Student: What chemical problem does this site pose? The target is a DUF4364 family protein from the Terrabacteria group, possibly just one domain of it.

Target sequence: MINKSLIGSSFETSLRVMLILDELSNFILDEQQLSCIDFIAIYGANFHILDNNLHGNSHLSYSEFSAKSQLVSNSIKLLVIKKYVELIIDDKGYVYKLSENGKQITSKFSNDYSNLYRIALREVLSTFPTLNSYQMKNFIYSTTIQSLED

Starting minibinder: DDDDDEEDFDAYIEMDDADELEFLAASFAEAVAELRRSRGGDDDDEDRRRRLERIMGLLLFMLHDALRALRRSR

Here is the predicted structure of the unmutated complex.
Amino acid sequence: MINKSLIGSSFETSLRVMLILDELSNFILDEQQLSCIDFIAIYGANFHILDNNLHGNSHLSYSEFSAKSQLVSNSIKLLVIKKYVELIIDDKGYVYKLSENGKQITSKFSNDYSNLYRIALREVLSTFPTLNSYQMKNFIYSTTIQSLED
Amino acid sequence: DDDDDEEDFDAYIEMDDADELEFLAASFAEAVAELRRSRGGDDDDEDRRRRLERIMGLLLFMLHDALRALRRSR
């Protein structure tokens, strides 16, 4: 039986993953890119602040990134099994896009939060125009190291 | 906000249609219960309430899909 809060769950993360794939549909995205994009967007979107002085604690630790990445991984599995997301195998490996059903779901859950999250995604894209996973991981890693040393 | 228990989610991925329907219904009921507990009206409760409502929306869609899948298997 489920007697636990659904806030912060893979179900909530699944909604955000669908928003990423919808907003950034011009890109072919793998799991690592999705994990980095979501992590950077979450902390940017929640406070409209991209520096870490408001969160100078564990919010941006590497263990936090690892935990959130597991939520994204589980969310992708859910979305593929439900056929809300399509798995594509190409030269990059496993990549993902919204199915037609996934697009319909995403449009039905558009609201003020979805709009704020999409704005954060555009800021991520502005910062990393190619959505390069090495660049985004290095940004995350360097930022989490700074938080730990403070 | 903690994600300290992913075991129920992993089990969900491998459920058959009837077990999935039961799991989703229980999850929705828990979301309703949590929503009722957050009626306090402070800003943190309001944010939690909006997040729960979005999750409940997804759960409703998934419940509908699970029910349709179960009816097709008969």

Tutor: The site mixes oily and charged side chains across helices and loops. A binder must cover the target's I7, F11, L15 and L78 while accommodating nearby charges such as E12 and K82. Every structure and binding effect here comes from computation, with nothing measured.

Student: The first trial combines M62V and D65R in binder helix 3. M62 rests against the target's F11, L78, K82 and Y84, and D65 hydrogen-bonds to Y84. What happens?

Tutor: The pair is expected to reduce affinity greatly, and no reliable pose emerges. Valine may be too short, and arginine cannot accept a hydrogen bond as aspartate does, but either could be responsible.

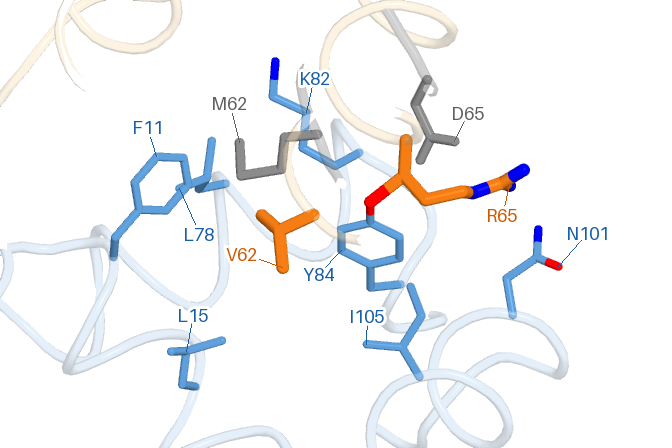
M62V and D65R near target F11, L78, K82 and Y84, with old side chains gray, new ones orange and target residues blue. Only one of the repeated predictions is pictured each time, with dashes for its possible hydrogen bonds; some don't hold up in repeat predictions, and the text doesn't count them.

Student: What about E30K in helix 2? The glutamate only grazes the target's I2 and K4.

Tutor: It is expected to reduce affinity, leaving the pose uncertain. Repulsion from K4 is conceivable, though such faint contacts explain little.

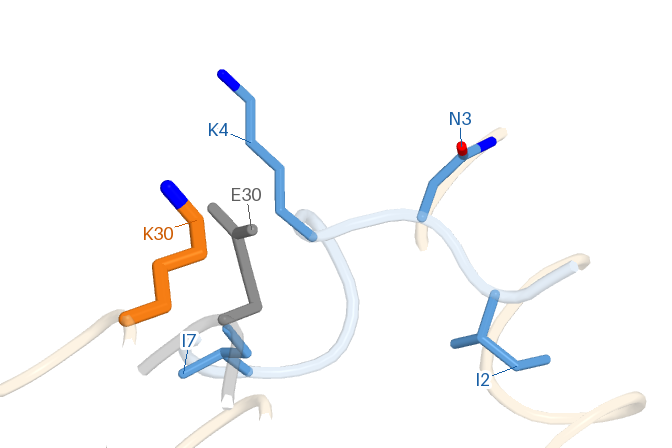
E30K near target I2, N3, K4 and I7.

Student: E20, also in helix 2, forms a salt bridge with target K82. How does E20D fare?

Tutor: Expect a large reduction in affinity, with no dependable pose. Aspartate keeps the charge but is one carbon shorter, so reach probably matters.

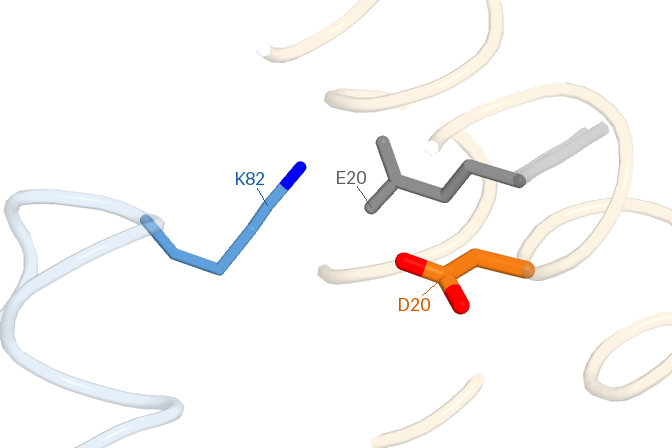
E20D overlaid on the parent's pose, beside target K82.

Student: Next come F9K and E30A. In helix 1, F9 lies against the target's N74 and L78, while E30 skims I2 and K4.

Tutor: Together they are expected to reduce affinity, and the binder's placement is unclear. Lysine likely covers L78 poorly, but E30K also did harm, so losing the glutamate could contribute.

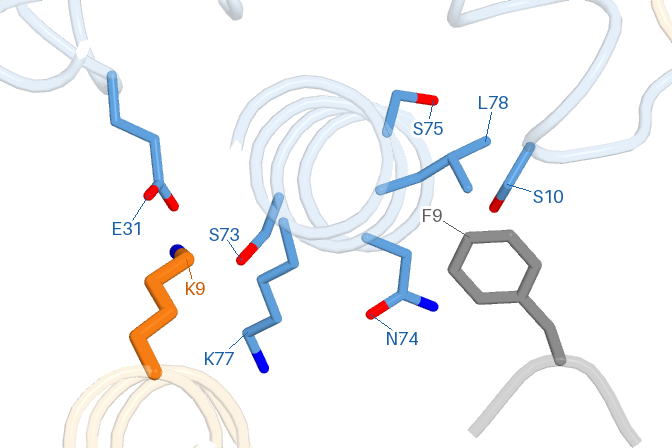
F9K overlaid on the parent's pose, near target N74, K77 and L78.

Student: And R51P with L58G, in helix 3? R51 touches target I7 and forms a salt bridge with E12; L58 meets F11 and L15.

Tutor: These are expected to reduce affinity sharply, with no trustworthy pose. Both remove contacting side chains, and both proline and glycine can destabilize a helix, so the causes are entangled.

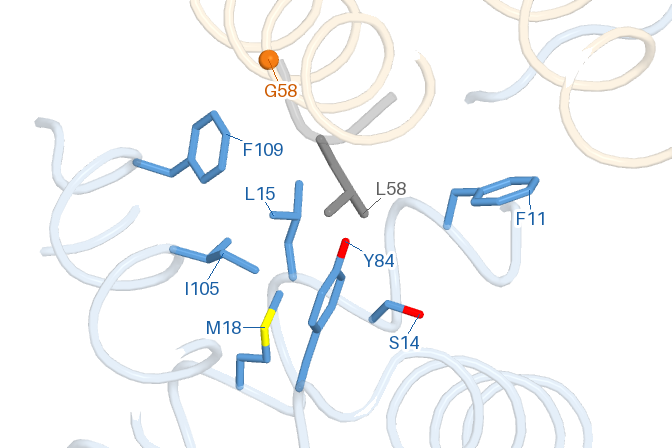
L58G overlaid on the parent's pose, near target F11, L15 and F109.

Student: D3 in helix 1 has no lasting contact with the target. What does D3Y do?

Tutor: Affinity is expected to stay about the same. The tyrosine finds no steady partner either, although binder D5 gains a hydrogen bond to target S10. The starting design remains the parent.

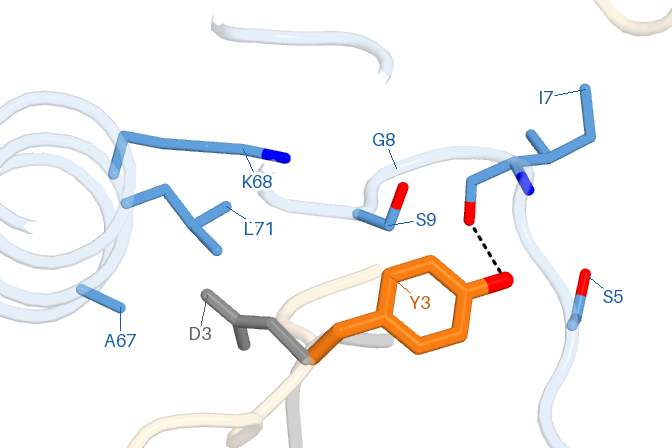
D3Y with target S9, K68 and L71.

Student: Now E34Q and M62L. E34 in helix 2 touches and hydrogen-bonds to target S5, and M62 contacts F11, L78, K82 and Y84.

Tutor: This pair is expected to enhance affinity and becomes the parent. Q34 only brushes K4 and L6, L62 keeps F11, K82 and Y84, and binder E30 settles against I2. Leucine may fit this partly oily patch with less flexibility than methionine, but neither mutation is tested alone.

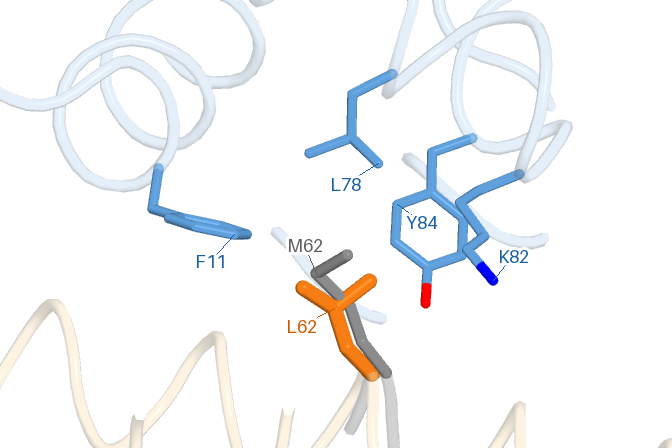
M62L among target F11, L78, K82 and Y84.

Student: What of D2A, at a helix 1 position with no steady target contact?

Tutor: No real change in affinity is expected. Alanine also stays unengaged. Elsewhere, binder E6 gains target Q70 while E30 loses I2, and the parent stands.

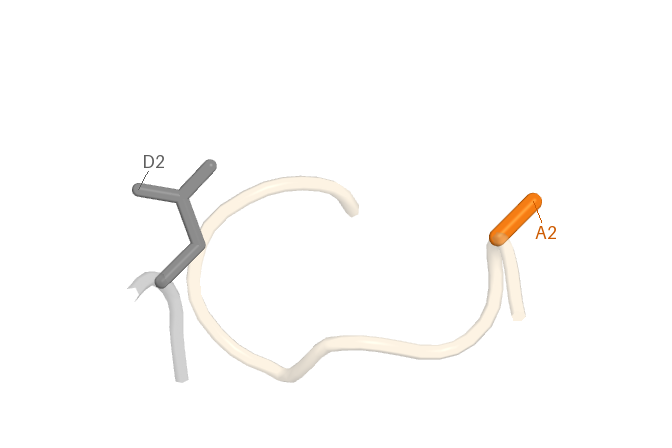
D2A with the old binder overlaid on the new pose and no target residue close enough to draw.

Student: Consider E6K with F61E. E6 in helix 1 hydrogen-bonds to target N74, and F61 in helix 3 leans on I105 and K108.

Tutor: A steep reduction in affinity is expected, and the pose is unresolved. Glutamate probably makes a poor neighbor for oily I105, even with K108 nearby, but the charge reversal at position 6 could matter too.

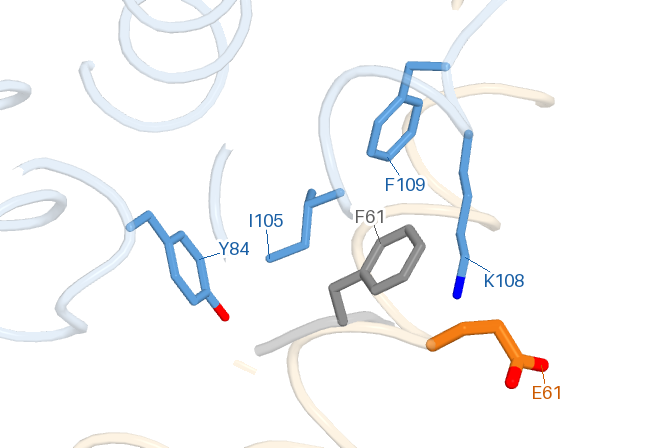
F61E overlaid on the parent's pose, near target I105, K108 and F109.

Student: G57 in helix 3 hardly reaches target F109. What follows from G57Q?

Tutor: Affinity is expected to hold level, so the parent stays. Glutamine lies against F109, and binder F9 picks up K77. There is apparently room here, but little reward for filling it.

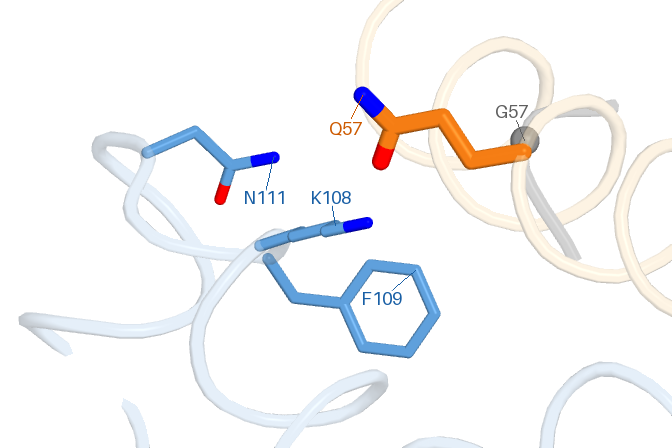
G57Q beside target K108, F109 and N111.

Student: How about F23V with D65L? F23 in helix 2 contacts target F11, and D65 hydrogen-bonds to Y84.

Tutor: They are expected to reduce affinity, with no well-defined pose. Valine offers F11 less surface, and leucine's side chain cannot hydrogen-bond. Either loss might account for it.

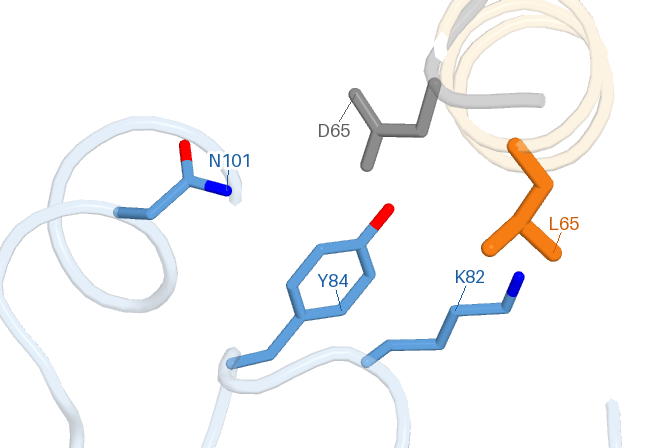
D65L overlaid on the parent's pose, near target K82, Y84 and N101.

Student: In the current parent, D5 of helix 1 has no stable partner. What does D5V bring?

Tutor: Expected affinity is essentially unchanged. Valine reaches target L71, but that small hydrophobic contact seems to add little, and the parent is retained.

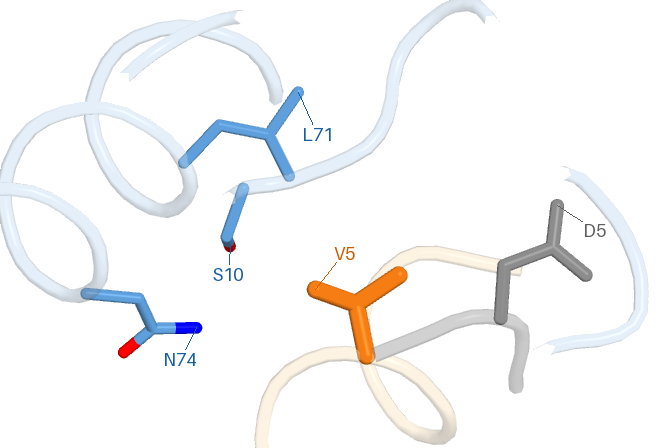
D5V near target S10, L71 and N74, with the old binder overlaid on the new pose.

Student: Suppose D5V comes with R54G. D5 is still unpartnered, while R54 in helix 3 lies against the target's L15 and Y113.

Tutor: That is expected to enhance affinity greatly, and both mutations enter the parent. V5 touches S9, and G54 just skims L15 and N111. Binder R50 gains D112 and L116 and R51 gains Y113, though L58 loses F11. Since D5V alone was neutral, R54G probably drives the gain, perhaps by clearing room for the neighboring arginines.

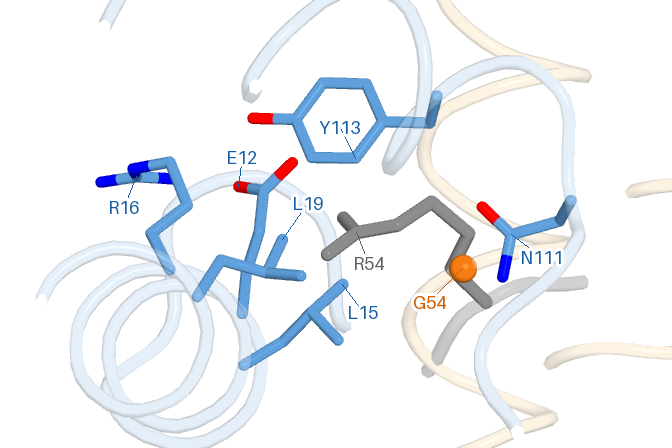
R54G near target L15, N111 and Y113.

Student: Then L59W and D65S, in helix 3? L59 meets target F11, while D65 touches and hydrogen-bonds to Y84.

Tutor: The combination is expected to reduce affinity. W59 still meets F11, but S65 scarcely reaches Y84. Binder V5 gains F11 and E6 hydrogen-bonds to S10, while I55 loses I7 and L62 loses F11 and K82. Tryptophan's bulk may displace the helix, although the lost bond to Y84 could also be responsible.

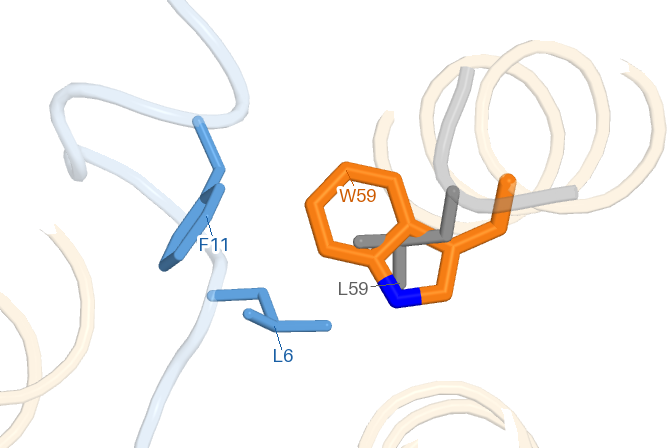
L59W beside target L6 and F11.

Student: D47 in helix 3 sits at the fringe of the target loop carrying N53, L54 and G56. What about D47R?

Tutor: It is expected to enhance affinity, and it joins the parent. Arginine lies along the target's H55 and G56, so its length probably lets it cover a loop that aspartate could hardly reach.

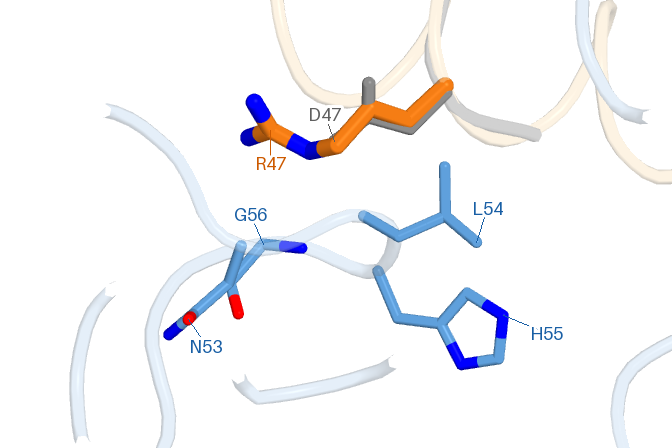
D47R beside target N53, L54, H55 and G56.

Student: Now R48L with G57Q, both in helix 3. R48 grazes target I7, and G57 grazes F109.

Tutor: Affinity is expected to remain similar, so neither is kept. L48 contacts I7, while Q57 touches F109 and N111 and hydrogen-bonds to N111 and the S110 backbone. Such bonds may merely replace those made with water.

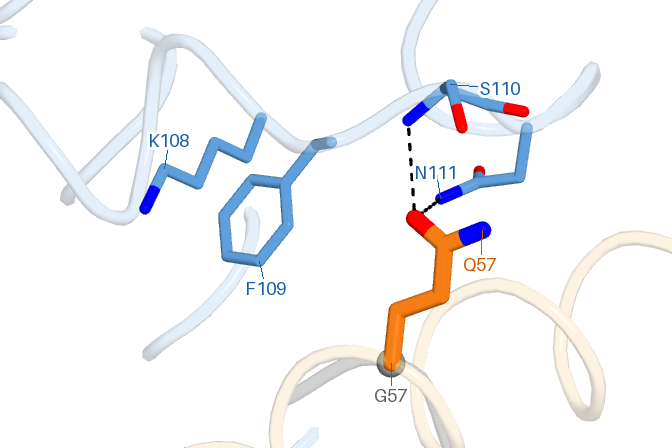
G57Q near target F109, S110 and N111.

Student: S27 in helix 2 makes glancing contact with target L6. How does S27V compare?

Tutor: It is expected to leave affinity much as it is. Valine nestles against I2 and L6, binder V5 gains K4, and E6 gains S10 and L71. The added contacts don't explain the flat result, and the parent stays.

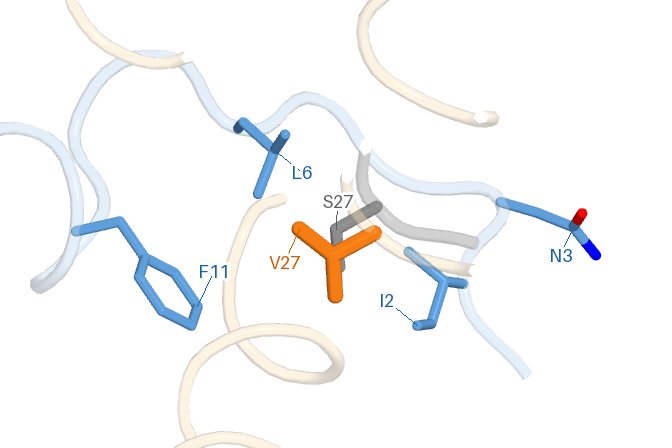
S27V near target I2, L6 and F11.

Student: And E7R with R48L? E7 in helix 1 has no regular target contact, and R48 brushes I7.

Tutor: Little difference in affinity is expected, so both are dropped. R7 stays unengaged and L48 again meets I7. Binder L59 gains L6 while I13 loses K77, changes that may offset each other.

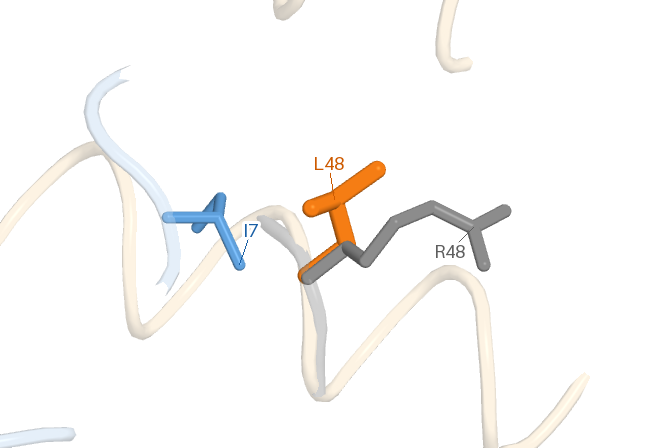
R48L beside target I7.

Student: What happens with A26R, at a helix 2 position lacking any steady target contact?

Tutor: Expected affinity is about equal to the parent's. Arginine finds no lasting partner, probably remaining in solvent, and binder I13 loses K77. The mutation is not kept.

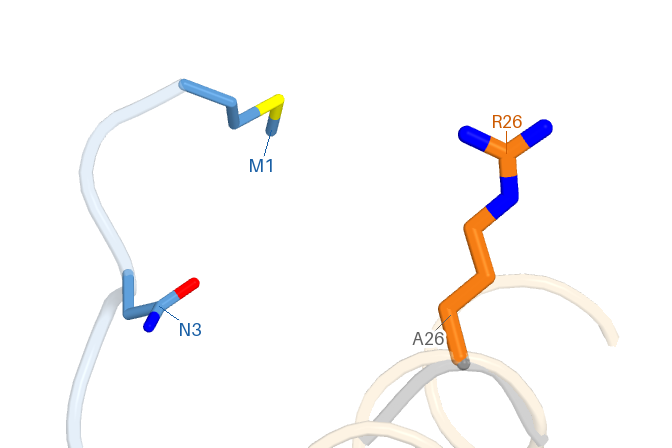
A26R near target M1 and N3.

Student: Which design comes out best overall?

Tutor: The one carrying D5V, E34Q, D47R, R54G and M62L. It is expected to enhance affinity greatly over the start, and its interface is confidently predicted.

Final sequence: DDDDVEEDFDAYIEMDDADELEFLAASFAEAVAQLRRSRGGDDDDERRRRRLEGIMGLLLFLLHDALRALRRSR

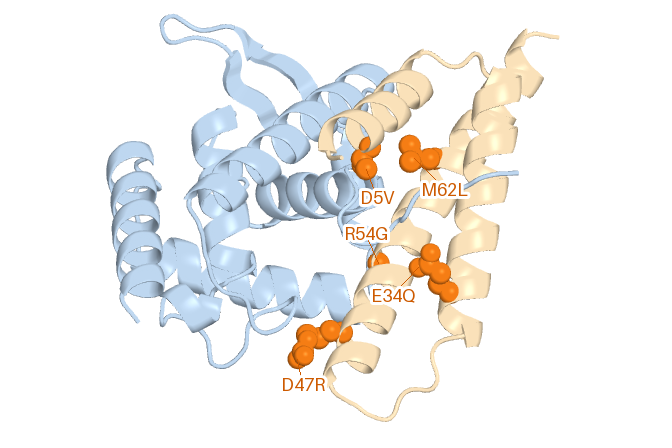
The final complex, with the target pale blue, the binder pale orange and side chains that differ from the start as orange spheres.

Student: So what does this target want from a binder?

Tutor: The predictions favor a hydrophobic center around target F11, supplied by binder Y12, F23, L24, L58, L59 and L62. Beside it, binder F9 and I13 cover the L78 and I81 patch, L52 and I55 cover I7, and F61 covers I105 and F109.

Around that center, they favor polar side chains with enough reach: glutamate at binder position 20 for target K82, and arginines at 47, 50 and 51 for the H55 loop, D112 and E12. Glycine is favored over arginine at 54. Binder E6 and D65 provide hydrogen bonds to N74 and Y84, though their value is never isolated.

The clearest things to avoid are shortening E20 and placing lysine at 30. Paired mutations also caution against shrinking or charging the hydrophobic residues, putting proline at 51 or crowding 59 with tryptophan. Extra contacts at the rim, as at 27, 48 and 57, bring little predicted benefit.